Changing an antibody interface with a sulfur carrier protein

Target, the molybdopterin synthase sulfur carrier subunit from Chloroflexota: MIRINVLFFAAMRTLTGKKSEEVELPDAACISGLKDELIARYPDGELIIKSMLASINQVFADAEAELSDGDEVALFPHVSGG

Starting antibody Fv: VH: EVQLQQSGPELVQPGASVKISCKTSGYDFNYGDLHWVKQSHGKSLEWIGGIYILINAISYKQSFKDKATLTVDKSSSTAYMELNSLTSEDSAVYYCATDNFEYWGQGTLVTVSA VL: DILLTQSPAILSVSPGERVSFSCRASQSIDIFRHWFQQRINGSPRLLIEYVYLLVSGIPSRFSGSGSGTDFTLTINSVESEDIADYYCQQDYESPITFGSGTKLEIK

Predicted complex (target, then binder):
């Protein structure tokens, strides 16, 4: 198990009611696995969560990016037209 | 408390340029999405462009690509918009906004004299 | 560009009435539609994100709904502080666009 700190911006903050949350995930989990866990916690936000961009330790990350214990993940809105 | 403080009103002559600032506080600027919005008197809101600071992505509405230049200064947590070659059609209130439009500046009135 | 058509341009209601604001998109834009309030001499204020998600600090009398190309902002019981212009927005694709607005008046 790895333990990560997730930062919530914009609609993620509204949806979760939190600025951040600690999340436990299996070893070798990736951003898509984190999103699946968050959808399980906040099922009404499935489409919002799926639409979010992610960063790992302030570096942009795609859905396949692997997480490590102690990582800081930010979820923030998609870039329109970008 | 998140605040966006914009620079004060500008009265300028046609052909001049103006640079509007938007200083942020209470928000992590590195995760910022800074948008600029034009509102002419009595008219709707018009998106000019935006910048996602973390990924250094900048997007402009096509009609503003040659009019506006968006920049940021991370050390001062400040976003800037420069408008060039001003005409009377550029007279408007200009807003900055961040966190997907959840927080807005107070607006900056730009008046281009005839 | 995605056009957002708001109707009517002006809504005139009495205090306590239920009012609904209409916004139609020129194409389907999934959940990427949002609502803003702007009081006279004020900055725009985000009310609702992603069709229905009420922003923290916004009174519960505000709600949003819709699907496809048509979506609605509703105030269940209008209060005098709700006198403002209301704008819909899309950020499905660039450029981000706003509707022309609907003015709410209290008679």
């Amino acid at each position: 198990m790895i333990r990560i700190n997730v930062l919530f911006f914009a609609a993620m903050r509204t949806l979760t009611g939190k600025k951040s949350e600690e999340v436990e995930l299996p070893d070798a989990a990736c951003i898509s696995g984190l999103k699946d866990e968050l959808i399980a916690r906040y099922p009404d936000g499935e489409l919002i969560i799926k639409s979010m961009l992610a960063s790992i330790n302030q570096v942009f990350a795609d859905a396949e990016a692997e997480l490590s214990d102690g990582d800081e993940v930010a979820l923030f809105p998609h870039v329109s037209g970008g | 408390e998140v605040q966006l403080q914009q620079s004060g009103p500008e009265l300028v002559q046609p052909g001049a340029s103006v640079k509007i600032s938007c200083k942020t506080s209470g928000y992590d600027f590195n995760y910022g999405d800074l948008h600029w919005v034009k509102q002419s008197h009595g008219k709707s809101l018009e998106w000019i462009g935006g910048i996602y600071i973390l990924i250094n992505a900048i997007s402009y509405k096509q009609s503003f690509k040659d009019k506006a230049t968006l920049t940021v200064d991370k050390s001062s947590s400040t976003a800037y918009m420069e408008l060039n070659s001003l005409t009377s059609e550029d007279s408007a209130v200009y807003y900055c906004a961040t966190d997907n439009f959840e927080y807005w500046g107070q607006g900056t009135l730009v008046t281009v004299s005839a | 560009d995605i056009l957002l058509t708001q109707s009517p341009a002006i809504l005139s209601v009495s205090p306590g009435e239920r009012v609904s604001f209409s916004c139609r998109a020129s194409q389907s834009i999934d959940i990427f539609r949002h609502w803003f309030q702007q009081r006279i001499n004020g900055s725009p204020r985000l009310l609702i994100e992603y069709v229905y998600l009420l922003v923290s600090g916004i009174p519960s009398r505000f709600s949003g709904s819709g699907s496809g190309t048509d979506f609605t902002l509703t105030i269940n019981s209008v209060e005098s502080e709700d006198i403002a212009d209301y704008y819909c927005q899309q950020d499905y694709e660039s450029p981000i666009t706003f509707g022309s607005g609907t003015k709410l008046e209290i008679k």

Numbering is sequential along each chain. Antibody residues carry VH or VL, and all others belong to the target. The site spans a strand surface (L7, F9, E72, A74, F76), nearby loop residues Q58 to F60, a helical patch (A11, R13, T14, L47, I48) and the tail from P77 to G81. VH covers the strands and forms salt bridges with R13, VL lies against the helices, and both reach the tail.

All structures and outcomes are computed, so statements about binding describe predicted interface quality, untested by experiment. Each variant is compared with the baseline, the best design so far.

1. Problem: What does VH L54→Q do in CDR-H2? Solution: Predicted affinity decreases sharply. The leucine rests against Q58 and F76, whereas the variant cannot be placed reliably. A polar amide probably suits the F76 ring less well than a hydrocarbon does. The starting design remains the baseline.

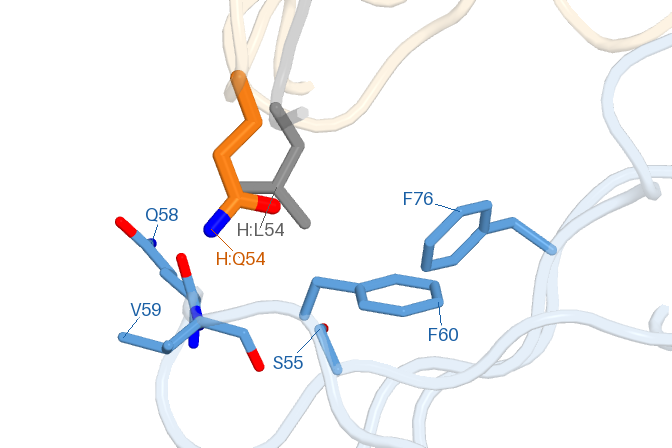
VH L54→Q is overlaid on the baseline pose near Q58 and F76, with the old side chain gray, the new one orange and target residues blue. In every panel, a dashed line is a polar contact in that particular model; the discussion ignores those that don't recur across predictions.

2. Problem: How does the neighbouring change VH I55→V fare? Solution: It is predicted to be tolerated, without a gain, and is not kept. Isoleucine contacts F60, while the shorter valine contacts F76. Trading one aromatic partner for another may leave nonpolar burial about equal.

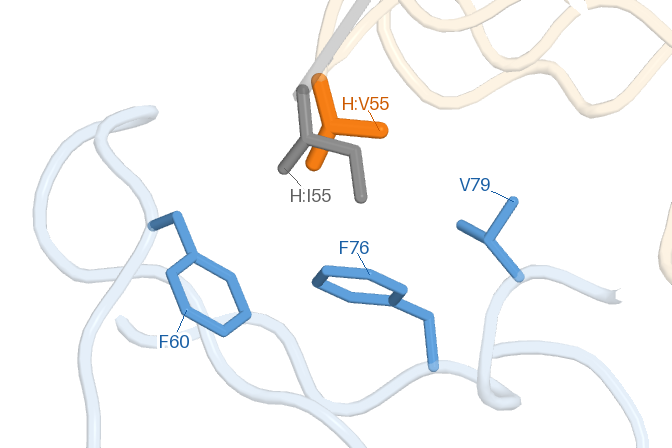
VH I55→V is shown with F60, F76 and V79.

3. Problem: What follows from VL Y50→F in CDR-L2? Solution: The variant is predicted to bind worse and is dropped. Tyrosine lies against A11, I48 and M52, and with phenylalanine the pose becomes uncertain. The hydroxyl seems to matter, although the contacts show no hydrogen bond that explains why.

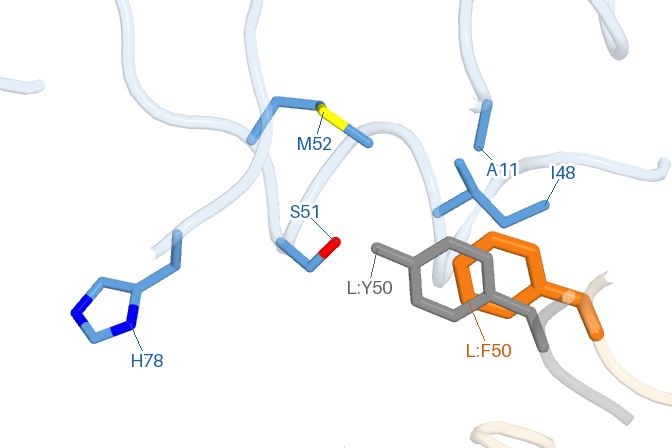
VL Y50→F is shown with A11, I48 and M52.

4. Problem: How does VL L53→I, a swap between isomers in CDR-L2, compare? Solution: It is predicted to be damaging, so leucine stays. Leucine meets A11, T14 and L15, but no dependable pose emerges with isoleucine. Branching closer to the backbone may fit this helical surface less well.

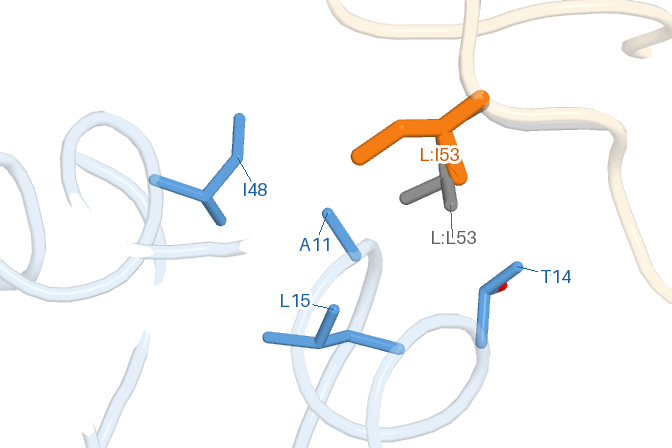
VL L53→I is shown with A11, T14, L15 and I48.

5. Problem: What is the effect of VH N30→H / VH Y31→K / VL I31→L? Solution: Predicted affinity decreases greatly, and the set is discarded. In the baseline, VH N30 has no stable contact, and VL I31 touches L47 and I48. VH Y31, in CDR-H1, covers L7, F9, Q58 and A74 and hydrogen bonds to E72. The variant has no trustworthy pose. Replacing that ring with a flexible, charged chain is a plausible cause, but the changes are not separated.

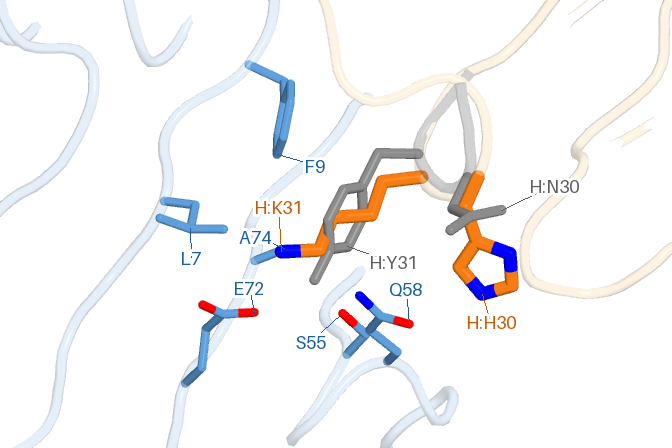
VH N30→H / VH Y31→K is overlaid on the baseline pose near L7, F9 and E72.

6. Problem: What does VH Y103→F do in CDR-H3? Solution: Predicted affinity is about unchanged, and the baseline stands. Either ring only grazes R13, so the hydroxyl probably has little to do at this edge of the interface.

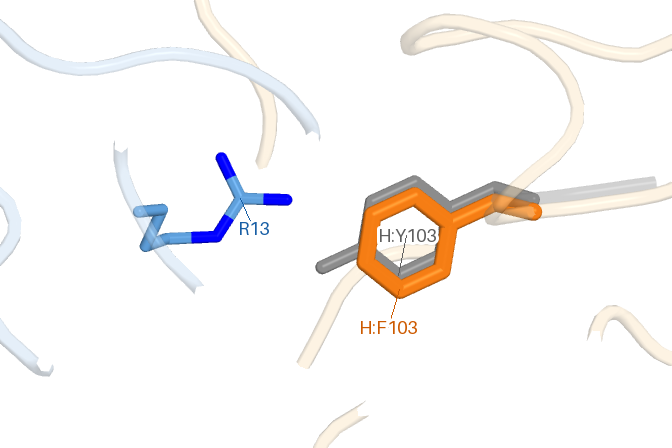
VH Y103→F is shown with R13.

7. Problem: How does VH Y31→W / VH Y52→F / VL S56→I fare? Solution: It is predicted to bind worse and is set aside. VH W31 keeps the tyrosine's neighbours but loses the hydrogen bond to E72. VH F52 still meets F76 and V79 but gives up contact with P77 and H78, including hydrogen bonds to their backbone. VH Y27 also leaves F9, while VL I56 makes fuller contact with T14. The lost polar bonds may outweigh that gain, though no single change can be blamed.

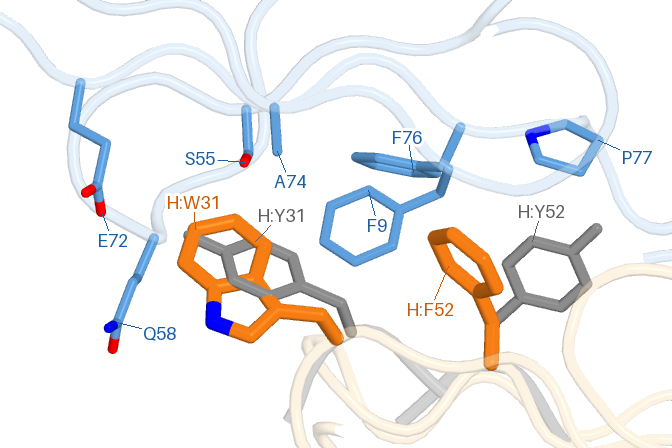
VH Y31→W / VH Y52→F is shown with F9, E72, F76 and P77.

8. Problem: What happens with VL I96→Q in CDR-L3? Solution: The change is predicted to be tolerated but is not adopted. Isoleucine sits against S80, which glutamine only brushes. Contact with this small polar residue apparently contributes little.

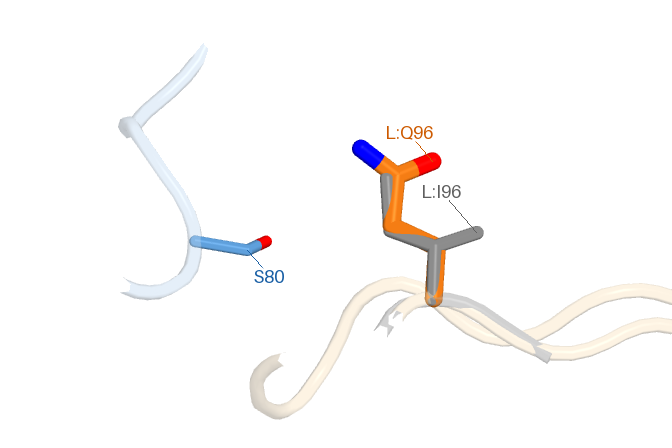
VL I96→Q is shown with S80.

9. Problem: How does VH I55→L compare? Solution: Predicted affinity increases, and this variant becomes the baseline. Leucine keeps the contact with F60 and adds F76. Branching farther from the backbone may let it bridge rings that isoleucine and valine reach only separately.

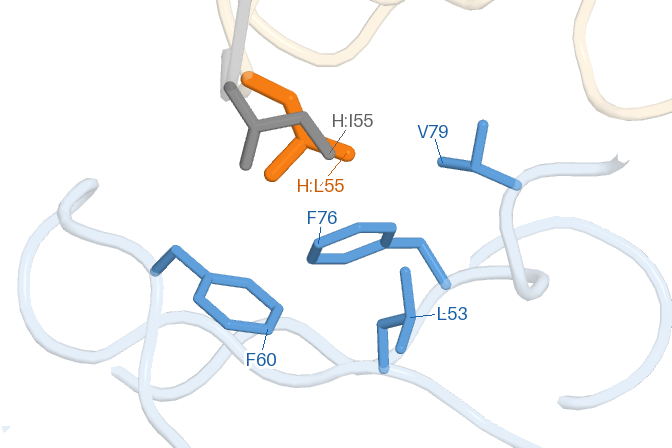
VH I55→L is shown with F60 and F76.

10. Problem: What does VH L55→F do? Solution: It is predicted to be advantageous and is carried forward. Phenylalanine retains F60 and F76 and also reaches target S55. Elsewhere, VH E102 loses a hydrogen bond to T14, VL F32 loses contact with H78, and VL D91 loses a backbone hydrogen bond to H78. A broader ring against the aromatic patch may more than repay those losses.

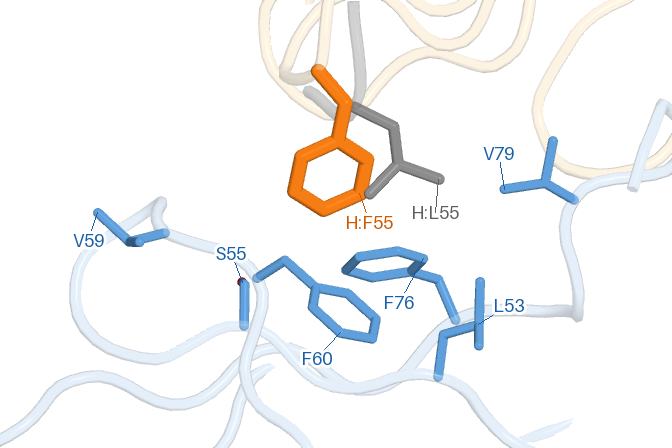
VH L55→F is shown with target S55, F60 and F76.

11. Problem: What follows from VL S94→H in CDR-L3? Solution: The variant is predicted to bind about as well, and serine stays. Serine contacts G81, whereas histidine merely skims S80, and VL F32 regains H78. These small shifts along the tail seem to balance.

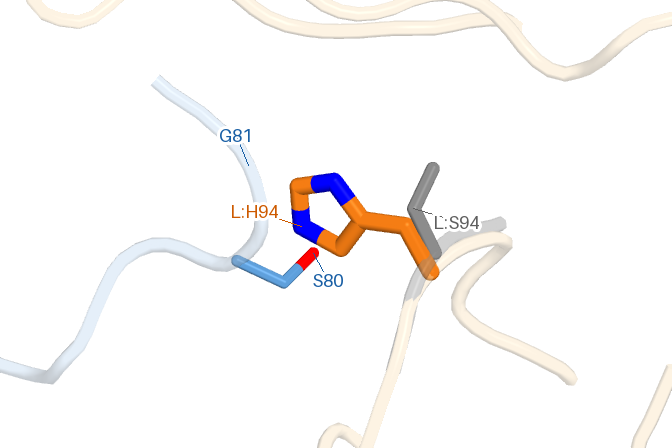
VL S94→H is shown with S80 and G81.

12. Problem: What is the effect of VH Y52→S in CDR-H2? Solution: Predicted affinity decreases, so tyrosine is retained. It lies against F76 and V79 and hydrogen bonds to the P77 backbone. Serine scarcely reaches V79, and VL S94 loses G81 as well. Although serine has a hydroxyl, it is probably too short to reach that backbone or fill the ring's space.

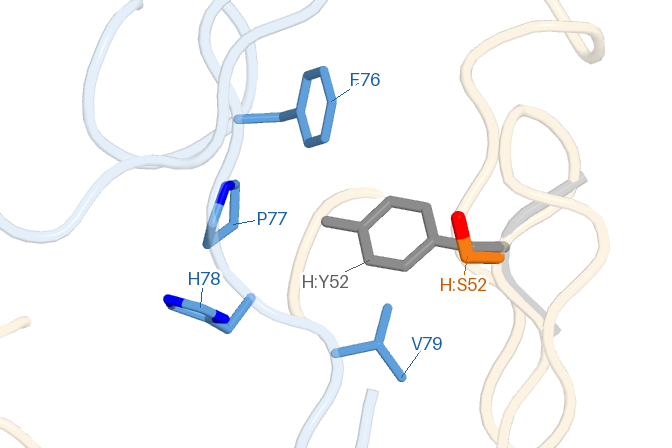
VH Y52→S is shown with F76, P77, H78 and V79.

13. Problem: How does VH N100→F / VL D91→T / VL E93→S fare? Solution: It is predicted to bind better and becomes the baseline. In CDR-H3, VH F100 keeps the asparagine's contact with P77 and adds A10 and V79. In CDR-L3, VL T91 brushes H78 and V79 as well as S80, and VL S93 lightly meets S80 where glutamate had no lasting contact. The ring plausibly fills a nonpolar gap, but removing the negative charges may also help, so the credit belongs to the set.

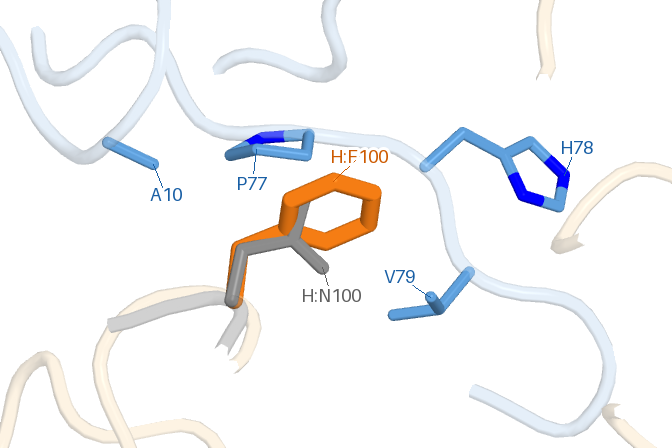
VH N100→F is shown with A10, P77, H78 and V79.

14. Problem: What does VH F55→L do on this baseline? Solution: Predicted affinity holds roughly steady, and phenylalanine stays. The ring now contacts V59, F60 and F76, while leucine contacts only F60. The contacts do not explain the tie, but it suggests that the advantage in variant 10 depends on the surrounding interface.

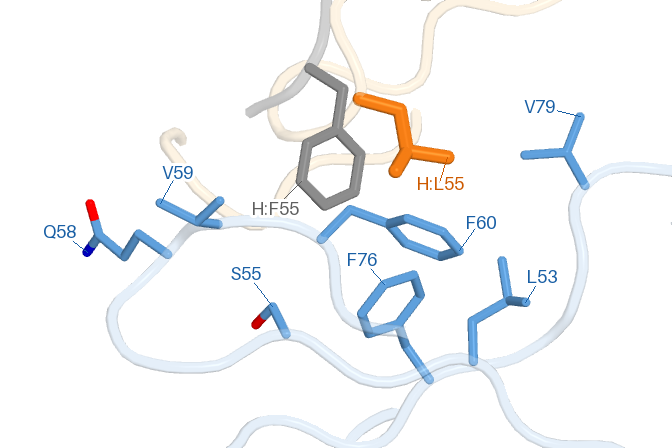
VH F55→L is shown with V59, F60 and F76.

15. Problem: How does VH I53→V in CDR-H2 compare? Solution: It is predicted to be neutral and is not kept. Neither side chain makes lasting contact with the target, which probably explains why trimming it matters so little.

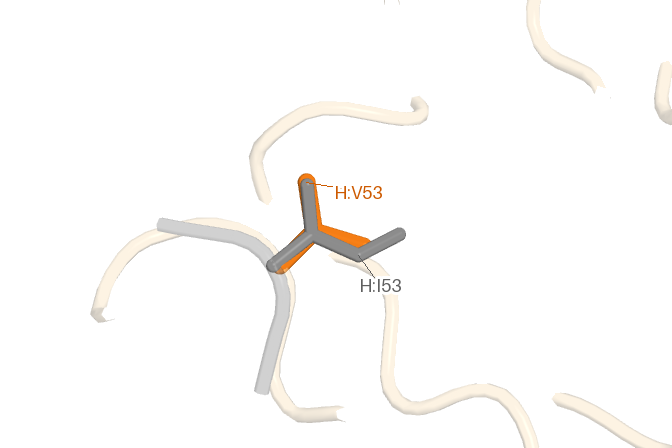
VH I53→V is shown with no target residue near enough to draw.

16. Problem: What happens with VH F55→I / VL Y52→F / VL S94→E? Solution: The combination is predicted to be tolerated, leaving the baseline in place. VH I55 keeps only F60. VL F52 loses the hydrogen bond to the D44 backbone and just grazes D44 and I48. VL E94, however, settles against V79 and G81 and forms a backbone-to-backbone hydrogen bond with S80. Elsewhere, VH L54 gains F76, while VH Y52 loses V79, VH F100 loses A10 and VL L53 loses I48. Gains and losses may cancel, so no change is shown to be neutral alone.

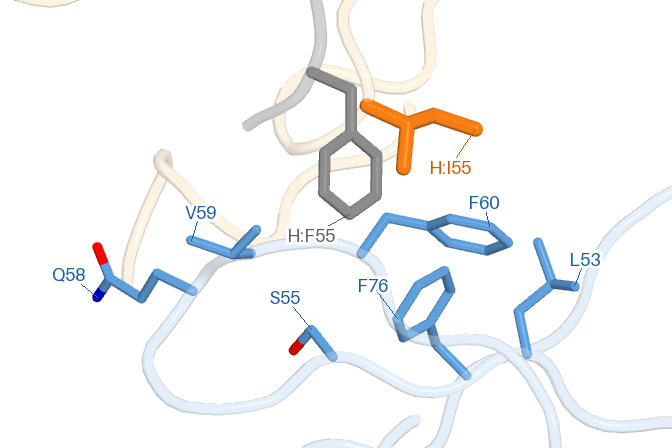
VH F55→I is shown with V59, F60 and F76.

17. Problem: What follows from VL I31→W in CDR-L1? Solution: It is predicted to be damaging and is dropped. Isoleucine touches L47 and I48, but tryptophan touches only L47. The large, flat ring may fit these helical side chains less closely than a compact aliphatic group does.

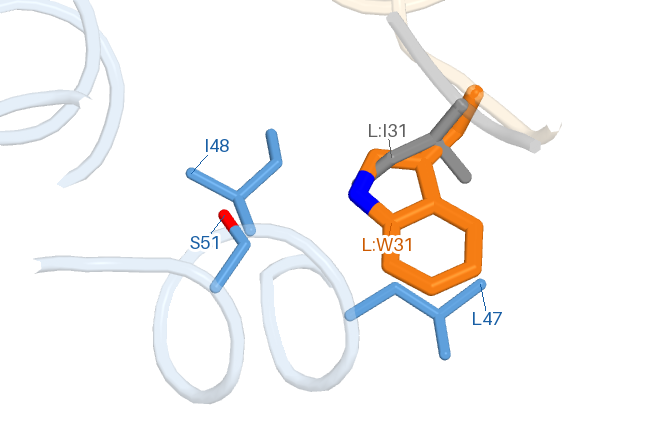
VL I31→W is shown with L47, I48 and S51.

18. Problem: How does VH F55→S / VH I58→L / VL L53→I fare? Solution: It is predicted to bind far worse and is discarded. VH S55 keeps F60 but loses V59 and F76, and VL I53 keeps T14 and I48 but loses A11. VH position 58 has no stable contact either way. VH Y27 also loses F9, and VH E102 loses A10. The VL change is unfavorable alone in variant 4, and a small polar residue on the aromatic patch may add to the cost.

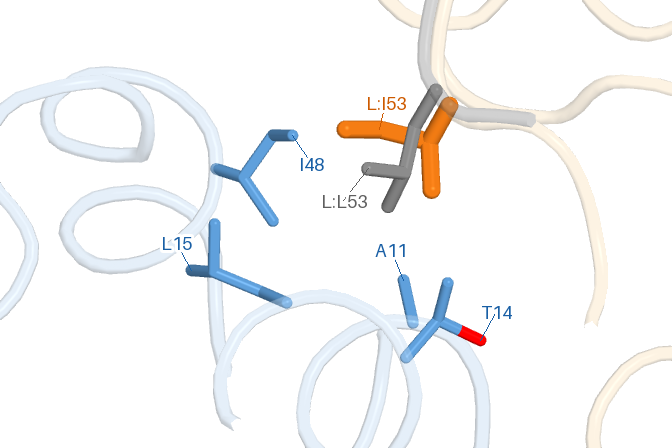
VL L53→I is shown with A11, T14, L15 and I48.

The best design is variant 13, which is predicted to bind far better than the start and differs from it by VH I55→F / VH N100→F / VL D91→T / VL E93→S.

Its sequence: VH: EVQLQQSGPELVQPGASVKISCKTSGYDFNYGDLHWVKQSHGKSLEWIGGIYILFNAISYKQSFKDKATLTVDKSSSTAYMELNSLTSEDSAVYYCATDFFEYWGQGTLVTVSA VL: DILLTQSPAILSVSPGERVSFSCRASQSIDIFRHWFQQRINGSPRLLIEYVYLLVSGIPSRFSGSGSGTDFTLTINSVESEDIADYYCQQTYSSPITFGSGTKLEIK

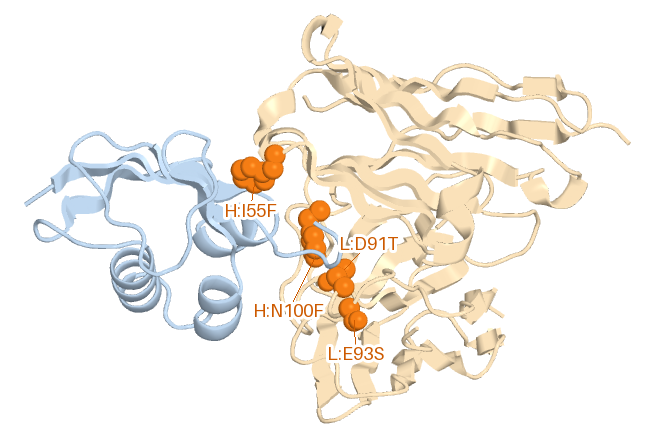
The final complex shows the target in pale blue, the antibody in pale orange and side chains that differ from the start as orange spheres.

Against this target, the predictions favor nonpolar coverage supported by well-placed hydrogen bonds. Tyrosine suits VH 31, where it covers L7 and F9 and bonds to E72, and VH 52, where it meets F76 and bonds to the tail backbone. The patch around Q58, F60 and F76 favors leucine at VH 54 and phenylalanine or leucine at VH 55. Along the tail, VH F100 is favored together with VL T91 and VL S93. The helical side prefers VL I31, VL Y50 and VL L53 over the alternatives tried. The acidic VH D99 and VH E102 pair with R13, though no variant tests them.

The predictions argue against glutamine at VH 54, serine at VH 52, tryptophan at VL 31, and even the conservative VL Y50→F and VL L53→I. Replacing VH Y31 also looks risky, although it is tested only in combinations. There appears to be more freedom at VH 53, VH 103, VL 94 and VL 96.